# Side-chain chemistry at a nanobody interface with a DUF2288 protein

Covering a surface that mixes hydrocarbon with charge poses a chemical problem: burying nonpolar side chains is favorable, but neighboring polar groups lose their water and need new partners. The site considered here, on a DUF2288 domain-containing protein from Cyanobacteriota, presented such a mixture across helices, strands and loops. All structures and binding effects below were computed, so they are plausible estimates and not measurements.

Target sequence: MSDLRAELTQSVDEAEWEWLIPHVQRDAVILVTPGLSLVDVGEALASDNSQSVQQWIDEQLITKPSIDQVGKWNGDRQKRFHTLILQPFVLVQEIAA

Starting nanobody (122 residues): QVQLVESGGGSVQPGESLRLSCQASGRISDFYAMAWYRQAPGKQRELVARITGTVLIIYGDSAWGRFTISRDNTRNTVYLQMTSLNVEDTAVYYCNGGLLDLPGSITLGEYWGRGTQVTVSS

The predicted pose of the binder on its target:
């Protein structure tokens, strides 16, 4: 395998909230704070860097979408997100308006 | 309660092939990553191959070009196809799974199998 980060970067895509709704319903969406790189999170998961992942969990930099946030986004189904699919999960990050 | 059980190990001669399998007693579909590690006597455990999601694969230096990891969630199984085996591949091979448990808050978990012995000797 060549460059893990390059492969992850090529896998980042964009999606509207409407596409994400079924994945939220199956508890598969992981929300990444704007200050943390989606690719950094993907790399840590793919390379078994559990120390970084645990730290981000503890600091609430990666979280489940809250009930209030889901309710808000359900009213704005065209809201766009960066996505990185790491089955069974989808990592998502809001795109600035 | 998830248990990972390896199979397919055994003794072979240099140049031969083996296929290892790892099955979960629960569902592997909840694992974001599955991996094979190995440990030879007197050595540290090392990564052989890791598949994250269904398509993102990394290989350890010792496995490059000779081994292939694959994951079949419908069969609840991860495989390691080993070819061109040599005596340096002699080790206990361990299945590993990474889990993110999302009901409630996110919890990171890790599971290991008991290992399967692979011996390469002439």
């Amino acid at each position: 395998m060549s460059d893990l980060r390059a492969e992850l970067t090529q896998s980042v895509d964009e999606a509207e909230w409407e596409w994400l709704i079924p994945h939220v319903q199956r508890d598969a969406v992981i929300l990444v704070t704007p200050g943390l790189s989606l690719v950094d999170v993907g790399e840590a998961l793919a390379s078994d860097n559990s120390q970084s992942v645990q730290q981000w969990i503890d600091e609430q930099l990666i979280t489940k979408p809250s009930i209030d946030q889901v309710g808000k986004w359900n009213g704005d189904r065209q809201k766009r997100f960066h996505t990185l699919i790491l089955q069974p999960f989808v990592l998502v990050q809001e795109i600035a308006a | 309660q998830v248990q990972l059980v390896e199979s397919g190990g055994g003794s072979v001669q240099p140049g031969e092939s083996l296929r290892l399998s790892c099955q979960a007693s629960g569902r592997i579909s909840d694992f974001y990553a599955m991996a094979w590690y190995r440990q030879a006597p007197g050595k540290q455990r090392e990564l052989v191959a890791r598949i994250t999601g269904t398509v993102l694969i990394i290989y350890g230096d010792s496995a490059w070009g000779r081994f292939t990891i694959s994951r079949d969630n419908t069969r609840n199984t991860v495989y390691l196809q080993m070819t061109s085996l040599n005596v340096e591949d002699t080790a206990v091979y361990y299945c590993n799974g990474g889990l993110l448990d999302l009901p409630g808050s996110i919890t990171l978990g890790e599971y290991w199998g008991r290992g399967t012995q692979v011996t390469v000797s002439s």

Residues are numbered sequentially along each chain, without an antibody numbering scheme. All mutations were in the binder, and each variant was made from the running best, initially the starting nanobody, and compared with it.

## Around target F89 and D48

The first variant carried L100->F in CDR3, where the leucine lay against target F89. Upon this mutation, the complex was predicted to form far less readily. No reliable pose emerged, so contacts could not explain the result, and the leucine stayed.

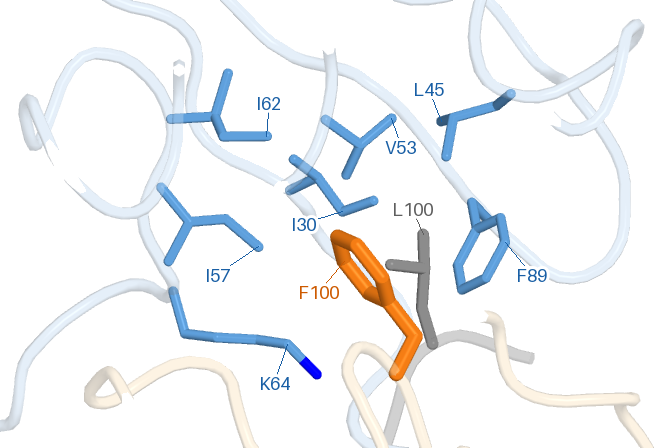
L100->F is shown with target I30, L45, V53, I57 and F89, with the old side chain gray, the new one orange and target residues blue, as in all close-ups. Here and below, any dashes link polar atoms that lie close in one sampled model; the text goes by what most predictions agree on, which may be fewer bonds.

R50->K and G53->L were combined in CDR2. Binder R50 had formed a salt bridge with target D48 and hydrogen bonds to the backbone of target L45 and A46, while G53 grazed target L86 and Q87. Carrying both mutations, the modelled complex appeared less stable than the running best. Its pose was uncertain, and the pair was dropped. Lysine cannot reproduce arginine's spread of hydrogen-bond donors, and leucine needs more room than glycine, so either could have been responsible.

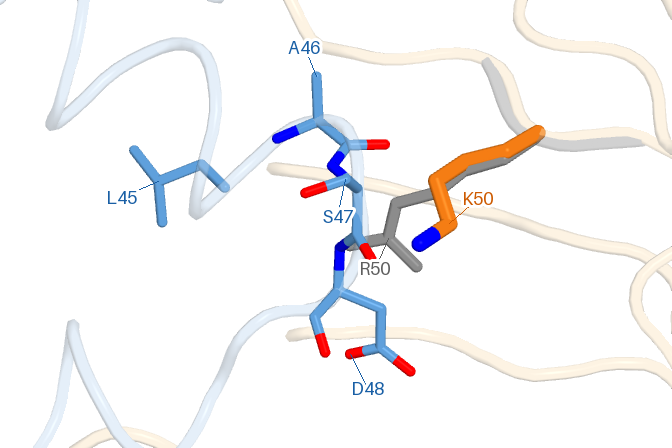
R50->K is shown near target L45, A46, S47 and D48, with the variant laid onto the earlier design's pose.

A33->L enlarged a CDR1 residue that had no consistent contact with the target. The likely result was worse binding. The binder's placement was too uncertain to reveal why, and the variant was set aside.

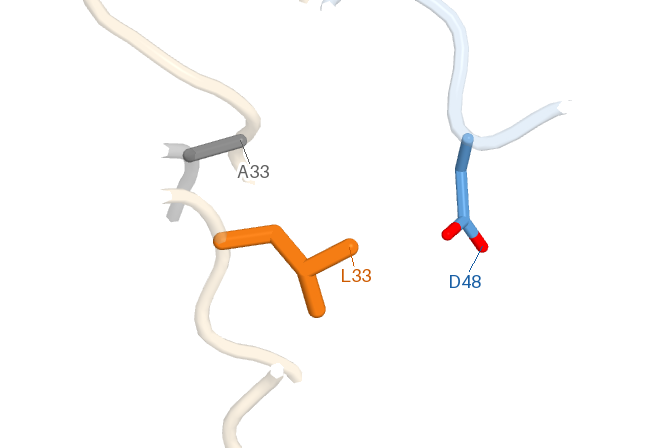
A33->L is shown beside target D48.

A33->L was next paired with G98->K in CDR3, where the glycine also lacked a steady contact. This variant's predicted grip on the target was tighter than before, and it became the running best. Binder L33 and K98 both lay against target D48, and K98 formed a salt bridge to it and a hydrogen bond to target S50. Binder R50 gave up its own salt bridge but gained contact with target S47, while binder T52 gained a hydrogen bond to the target A46 backbone. Since the leucine alone had been unfavorable, the lysine probably made the difference by pairing with the carboxylate, although it was never tested without L33.

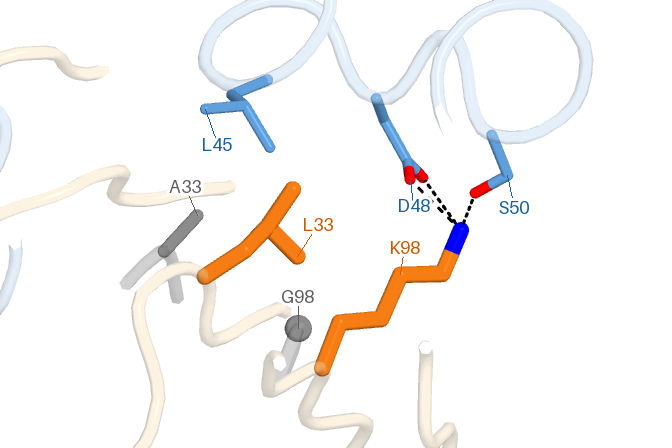
G98->K and A33->L are shown with target L45, D48 and S50.

## The periphery and the helix bearing target V53

F31->W altered a CDR1 residue that only brushed target P88. Upon this mutation, the complex was predicted to form less readily. The tryptophan made no more contact than the phenylalanine, and binder T54 lost touch with target Q87. The larger ring may have disturbed the adjacent loop without burying useful surface, and it was not kept.

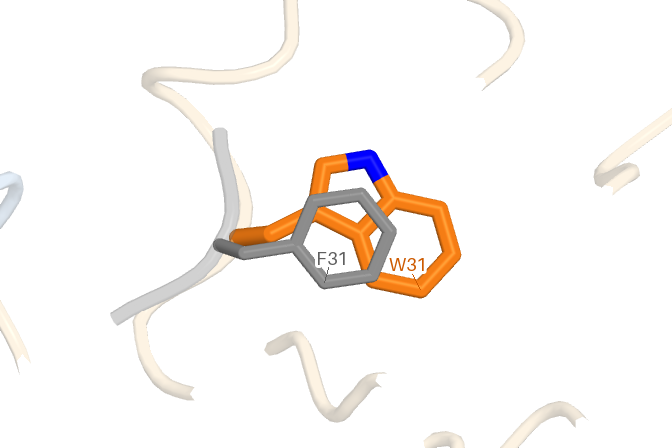
F31->W is shown, with no target residue close enough to be drawn.

I58->T in CDR2 and S105->G in CDR3 changed two residues with no steady target contact in the running best. Carrying them, the modelled complex appeared more stable, and both were carried forward. Neither new residue engaged the target, so contacts did not explain the gain or show which mutation mattered.

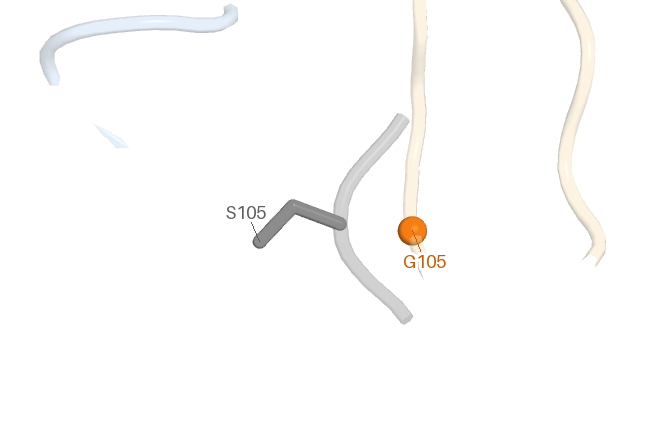
S105->G is shown, with no target residue near enough to appear.

L108->Y replaced a CDR3 leucine resting on target S50. The prediction, in short, was much worse binding. The tyrosine reached target S50 and V53, and binder L102 picked up target A28, but the hydrogen bond from binder K98 to target S50 disappeared. A rigid ring may have fitted poorly against this helix despite touching more of it, and the leucine was retained.

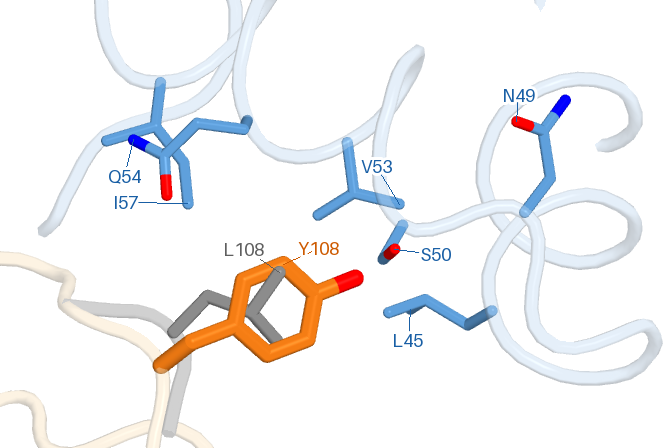
L108->Y is shown with target residues including S50, V53, Q54 and I57.

Y32->W in CDR1 came with I106->W in CDR3. The tyrosine had contacted target L45, L86 and F89, and the isoleucine target I30, I57, I62 and T63. The variant's computed grip was far looser than before, and it was discarded. Binder W32 exchanged target L86 for P88, while W106 exchanged target I62 for K64 and F89. Each added a hydrogen bond to the target backbone, but binder T54 lost target Q87. Either bulky indole could have strained an already close fit.

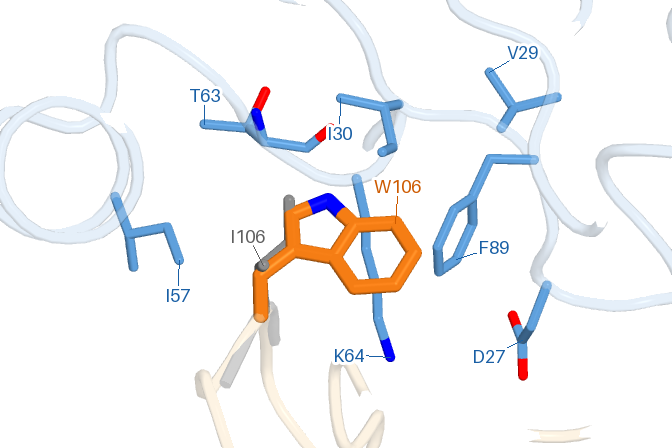
I106->W is shown with target residues including I30, I57, T63, K64 and F89.

## Target backbone and charged side chains

N96->S and L100->E were made together in CDR3, where the asparagine had no regular contact and the leucine met target F89. Upon these mutations, the complex was predicted to form far less readily. There was no dependable pose, and neither was kept. Burying a carboxylate against nonpolar residues would be costly, though the serine's share was unknown.

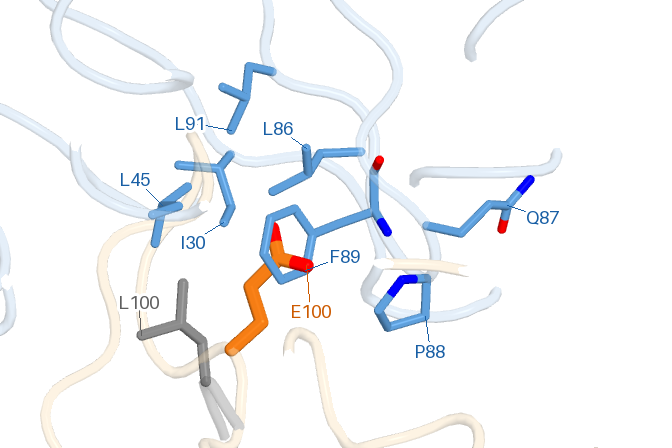
L100->E is shown near target I30, L45 and F89, with the variant laid onto the earlier design's pose.

T52->N changed a CDR2 threonine that touched target A46 and L86 and hydrogen-bonded to the A46 backbone. Carrying it, the modelled complex appeared less stable than the running best. The asparagine kept target L86 but left A46, bonding to the target Q87 backbone instead. Threonine, which was retained, probably suited this spot because its short side chain offered both a hydroxyl and a methyl group.

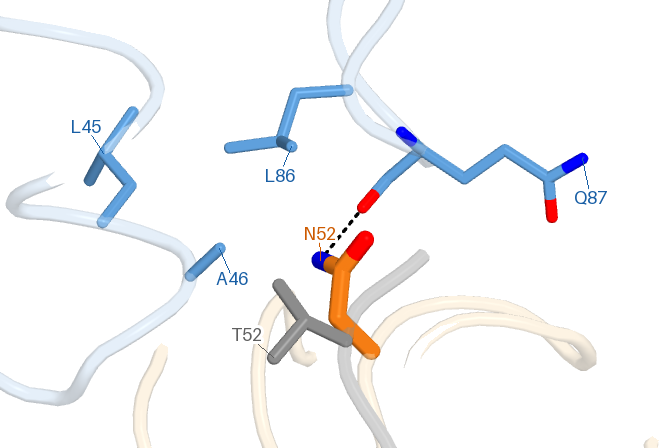
T52->N is shown with target L45, A46, L86 and Q87.

L33->R and L102->T replaced CDR1 and CDR3 leucines lying against target D48 and D27, respectively. The likely outcome was much worse binding, and the pair was rejected. Binder R33 formed a salt bridge with target D48 and a hydrogen bond to the target S47 backbone, while T102 bonded to target D27 and K64. However, binder R50 and K98 both lost their packing against D48. A third positive charge may have crowded that carboxylate, although the threonine's effect could not be separated.

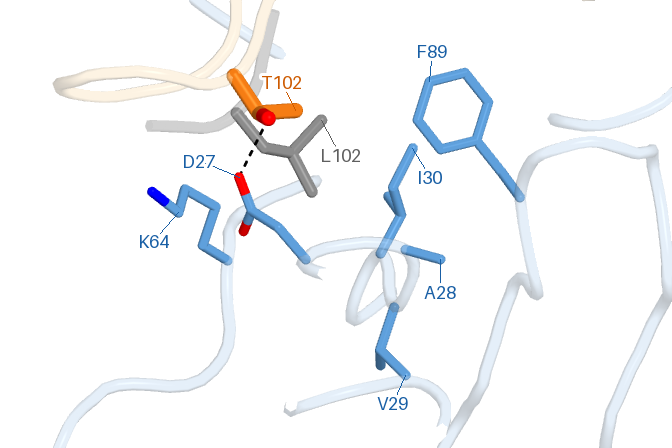
L102->T is shown with target residues including D27, I30 and K64.

F31->H was combined with T52->I. The phenylalanine had skimmed target Q87 and P88, and the threonine had contacted target L86 and bonded to the A46 backbone. The variant's predicted grip was far looser than before, and it was dropped. Binder H31 remained marginal, I52 touched target A46 and L86 without the hydrogen bond, and binder T54 lost target Q87. Both replacements at position 52 thus removed the same bond, suggesting that it mattered, though the histidine may also have contributed.

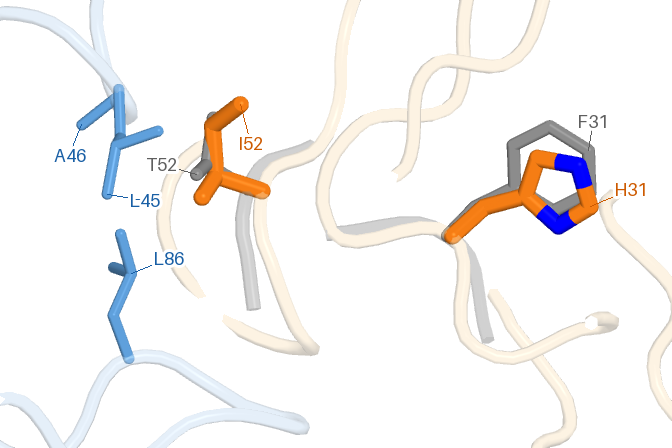
T52->I and F31->H are shown with target L45, A46 and L86.

D30->S in CDR1 accompanied L56->R in CDR2. The aspartate had been at the fringe of target P88, and the leucine against target L4 and E7. Upon these mutations, the complex was predicted to form about as readily, and the running best stood. Binder S30 stayed peripheral, while R56 kept target L4 and formed a salt bridge with E7. CDR3 gained contacts with target D27 and K64 but lost T63. The new ion pair may have done little more than repay the cost of displacing water.

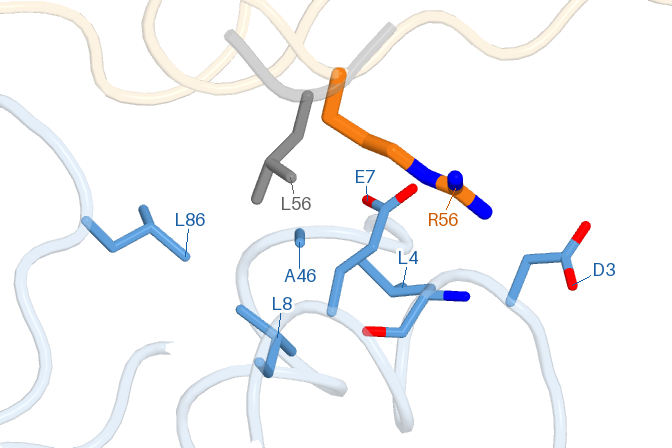
L56->R is shown with target residues including L4, E7 and L8.

Y32->W was then paired with R50->Q. The tyrosine had touched target L45, L86 and F89, and the arginine had lain along target S47 and D48 while bonding to the A46 backbone. Carrying both, the modelled complex appeared far less stable than the running best, and neither was adopted. Binder W32 lost target L86, Q50 was nearly out of reach of the target, and binder I106 lost target I30. Losing arginine's length and charge was a plausible cause, but the tryptophan had now appeared in two unfavorable variants.

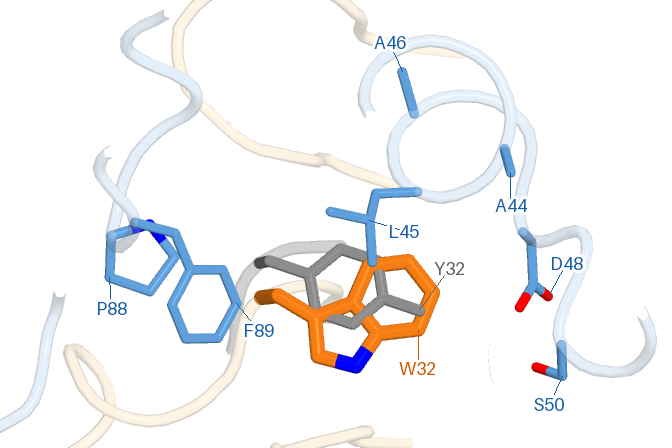
Y32->W is shown with target residues including L45, P88 and F89.

## The nonpolar patch and its borders

L100->F was revisited in the current background, where the leucine still contacted only target F89. This time, the prediction was better binding, and the variant became the running best. The ring reached target I30, L45, V53, I57 and F89, apparently filling a hydrophobic pocket. Binder L102 also engaged target K64, and binder L108 reached target V53. The same mutation had been very unfavorable in the starting nanobody, so its benefit depended on the intervening mutations, perhaps because they held the loop in a suitable position.

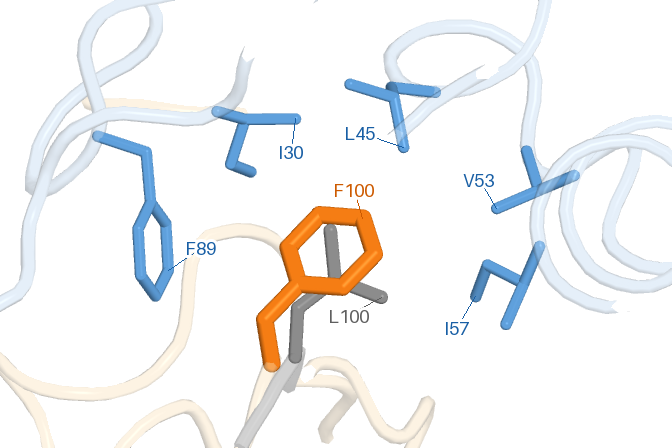
L100->F is shown with target I30, L45, V53, I57 and F89.

Y32->Q removed the CDR1 ring that rested on target L45 and F89. The variant's computed grip was far looser than before, and it was discarded. The binder adopted a different pose, with Q32 against target D27. The tyrosine had probably helped fix the orientation by covering nonpolar surface that a flexible amide could not.

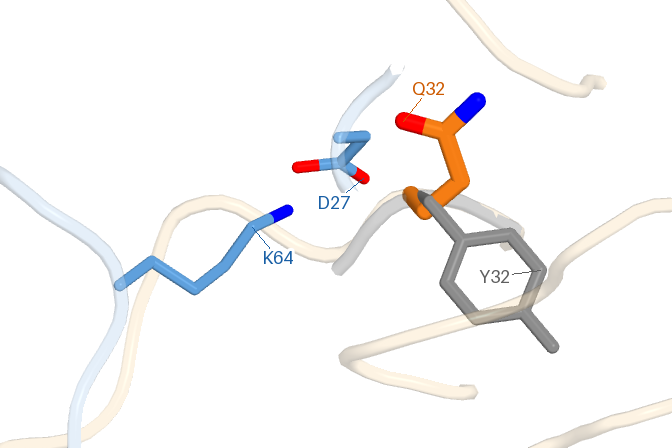
Y32->Q is shown near target D27 and K64, with the old binder laid onto the new pose.

L108->F changed the CDR3 leucine, which now touched target S50 and V53. Upon this mutation, the complex was predicted to form less readily, so the leucine stayed. The phenylalanine met the same two residues, and contacts alone did not explain the loss. Together with the tyrosine result, it suggested that flat rings fitted this helix poorly.

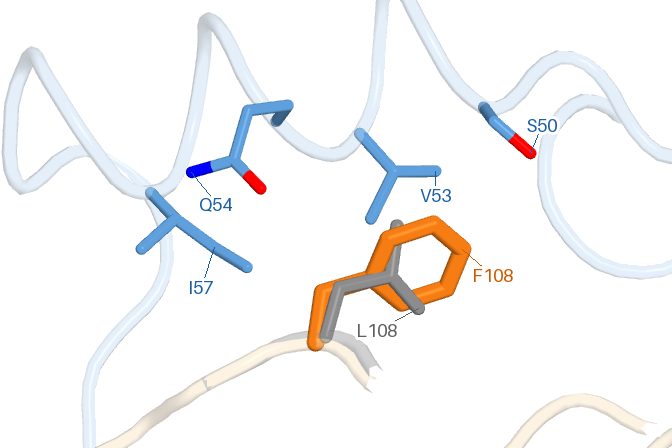
L108->F is shown with target S50, V53, Q54 and I57.

T54->Y enlarged a CDR2 residue that touched target Q87. Carrying it, the modelled complex appeared more stable, and the variant became the running best. The tyrosine kept target Q87 and extended to P88. Aromatic rings often pack well against proline, which may explain the gain.

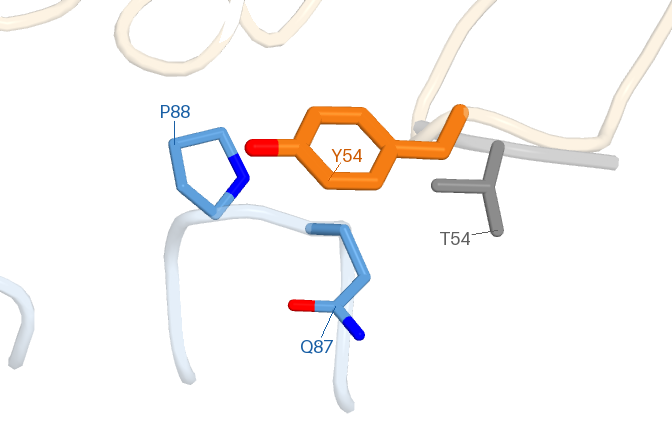
T54->Y is shown with target Q87 and P88.

F100->S and L108->I were combined in CDR3, where the phenylalanine contacted target I30, L45, V53 and F89, and the leucine target V53. The likely result was much worse binding. No trustworthy pose was obtained, and the variant was rejected. Emptying the hydrophobic pocket was the more obvious explanation, but the isoleucine was not tested alone.

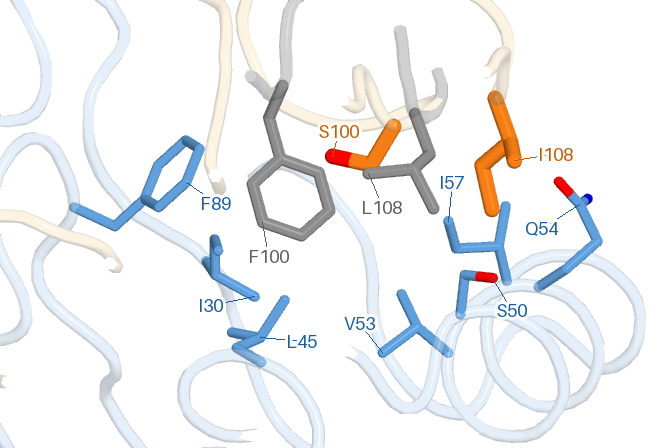
L108->I and F100->S are shown with target residues including I30, L45, V53 and F89.

## The assembled interface

The best design overall carried A33->L, T54->Y, I58->T, G98->K, L100->F and S105->G. It was predicted to bind far better than the starting nanobody, with a confidently modelled interface.

Final sequence: QVQLVESGGGSVQPGESLRLSCQASGRISDFYLMAWYRQAPGKQRELVARITGYVLITYGDSAWGRFTISRDNTRNTVYLQMTSLNVEDTAVYYCNGKLFDLPGGITLGEYWGRGTQVTVSS

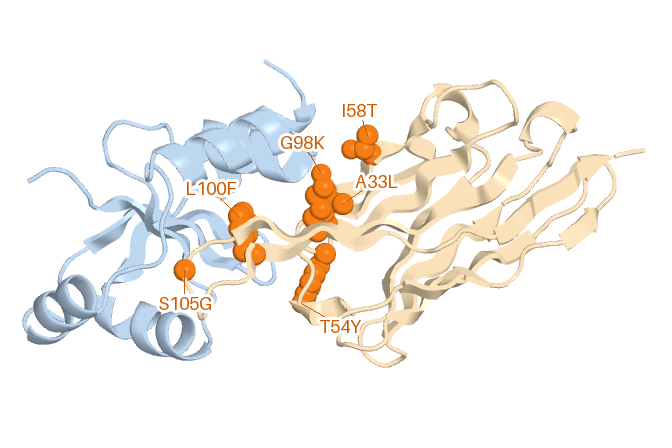
The whole final complex is shown with the target pale blue, the binder pale orange and the side chains that differ from the start as orange spheres.

## What the predictions favor

The predictions favored nonpolar coverage of target I30, L45, V53, I57 and F89. The binder supplied this through Y32, I106, L108 and F100, the last being beneficial only after other mutations were in place. A tyrosine at binder position 54 extended the coverage to target Q87 and P88.

Around target D48, they favored binder K98 as the salt-bridge partner, accompanied by L33 and a hydrogen bond from framework Y37. Binder R50 and T52 provided hydrogen bonds to the adjacent target backbone, while L102 and P103 met target D27 and K64.

Single mutations argued against aromatic rings at binder position 108, tryptophan at 31, glutamine at 32 and asparagine at 52. Paired mutations cautioned, less conclusively, against polar residues at 100, tryptophan at 32 or 106, replacing R50, and placing a third positive charge beside target D48. Extra hydrogen bonds or salt bridges did not reliably improve predicted binding, and were best avoided where they displaced existing packing.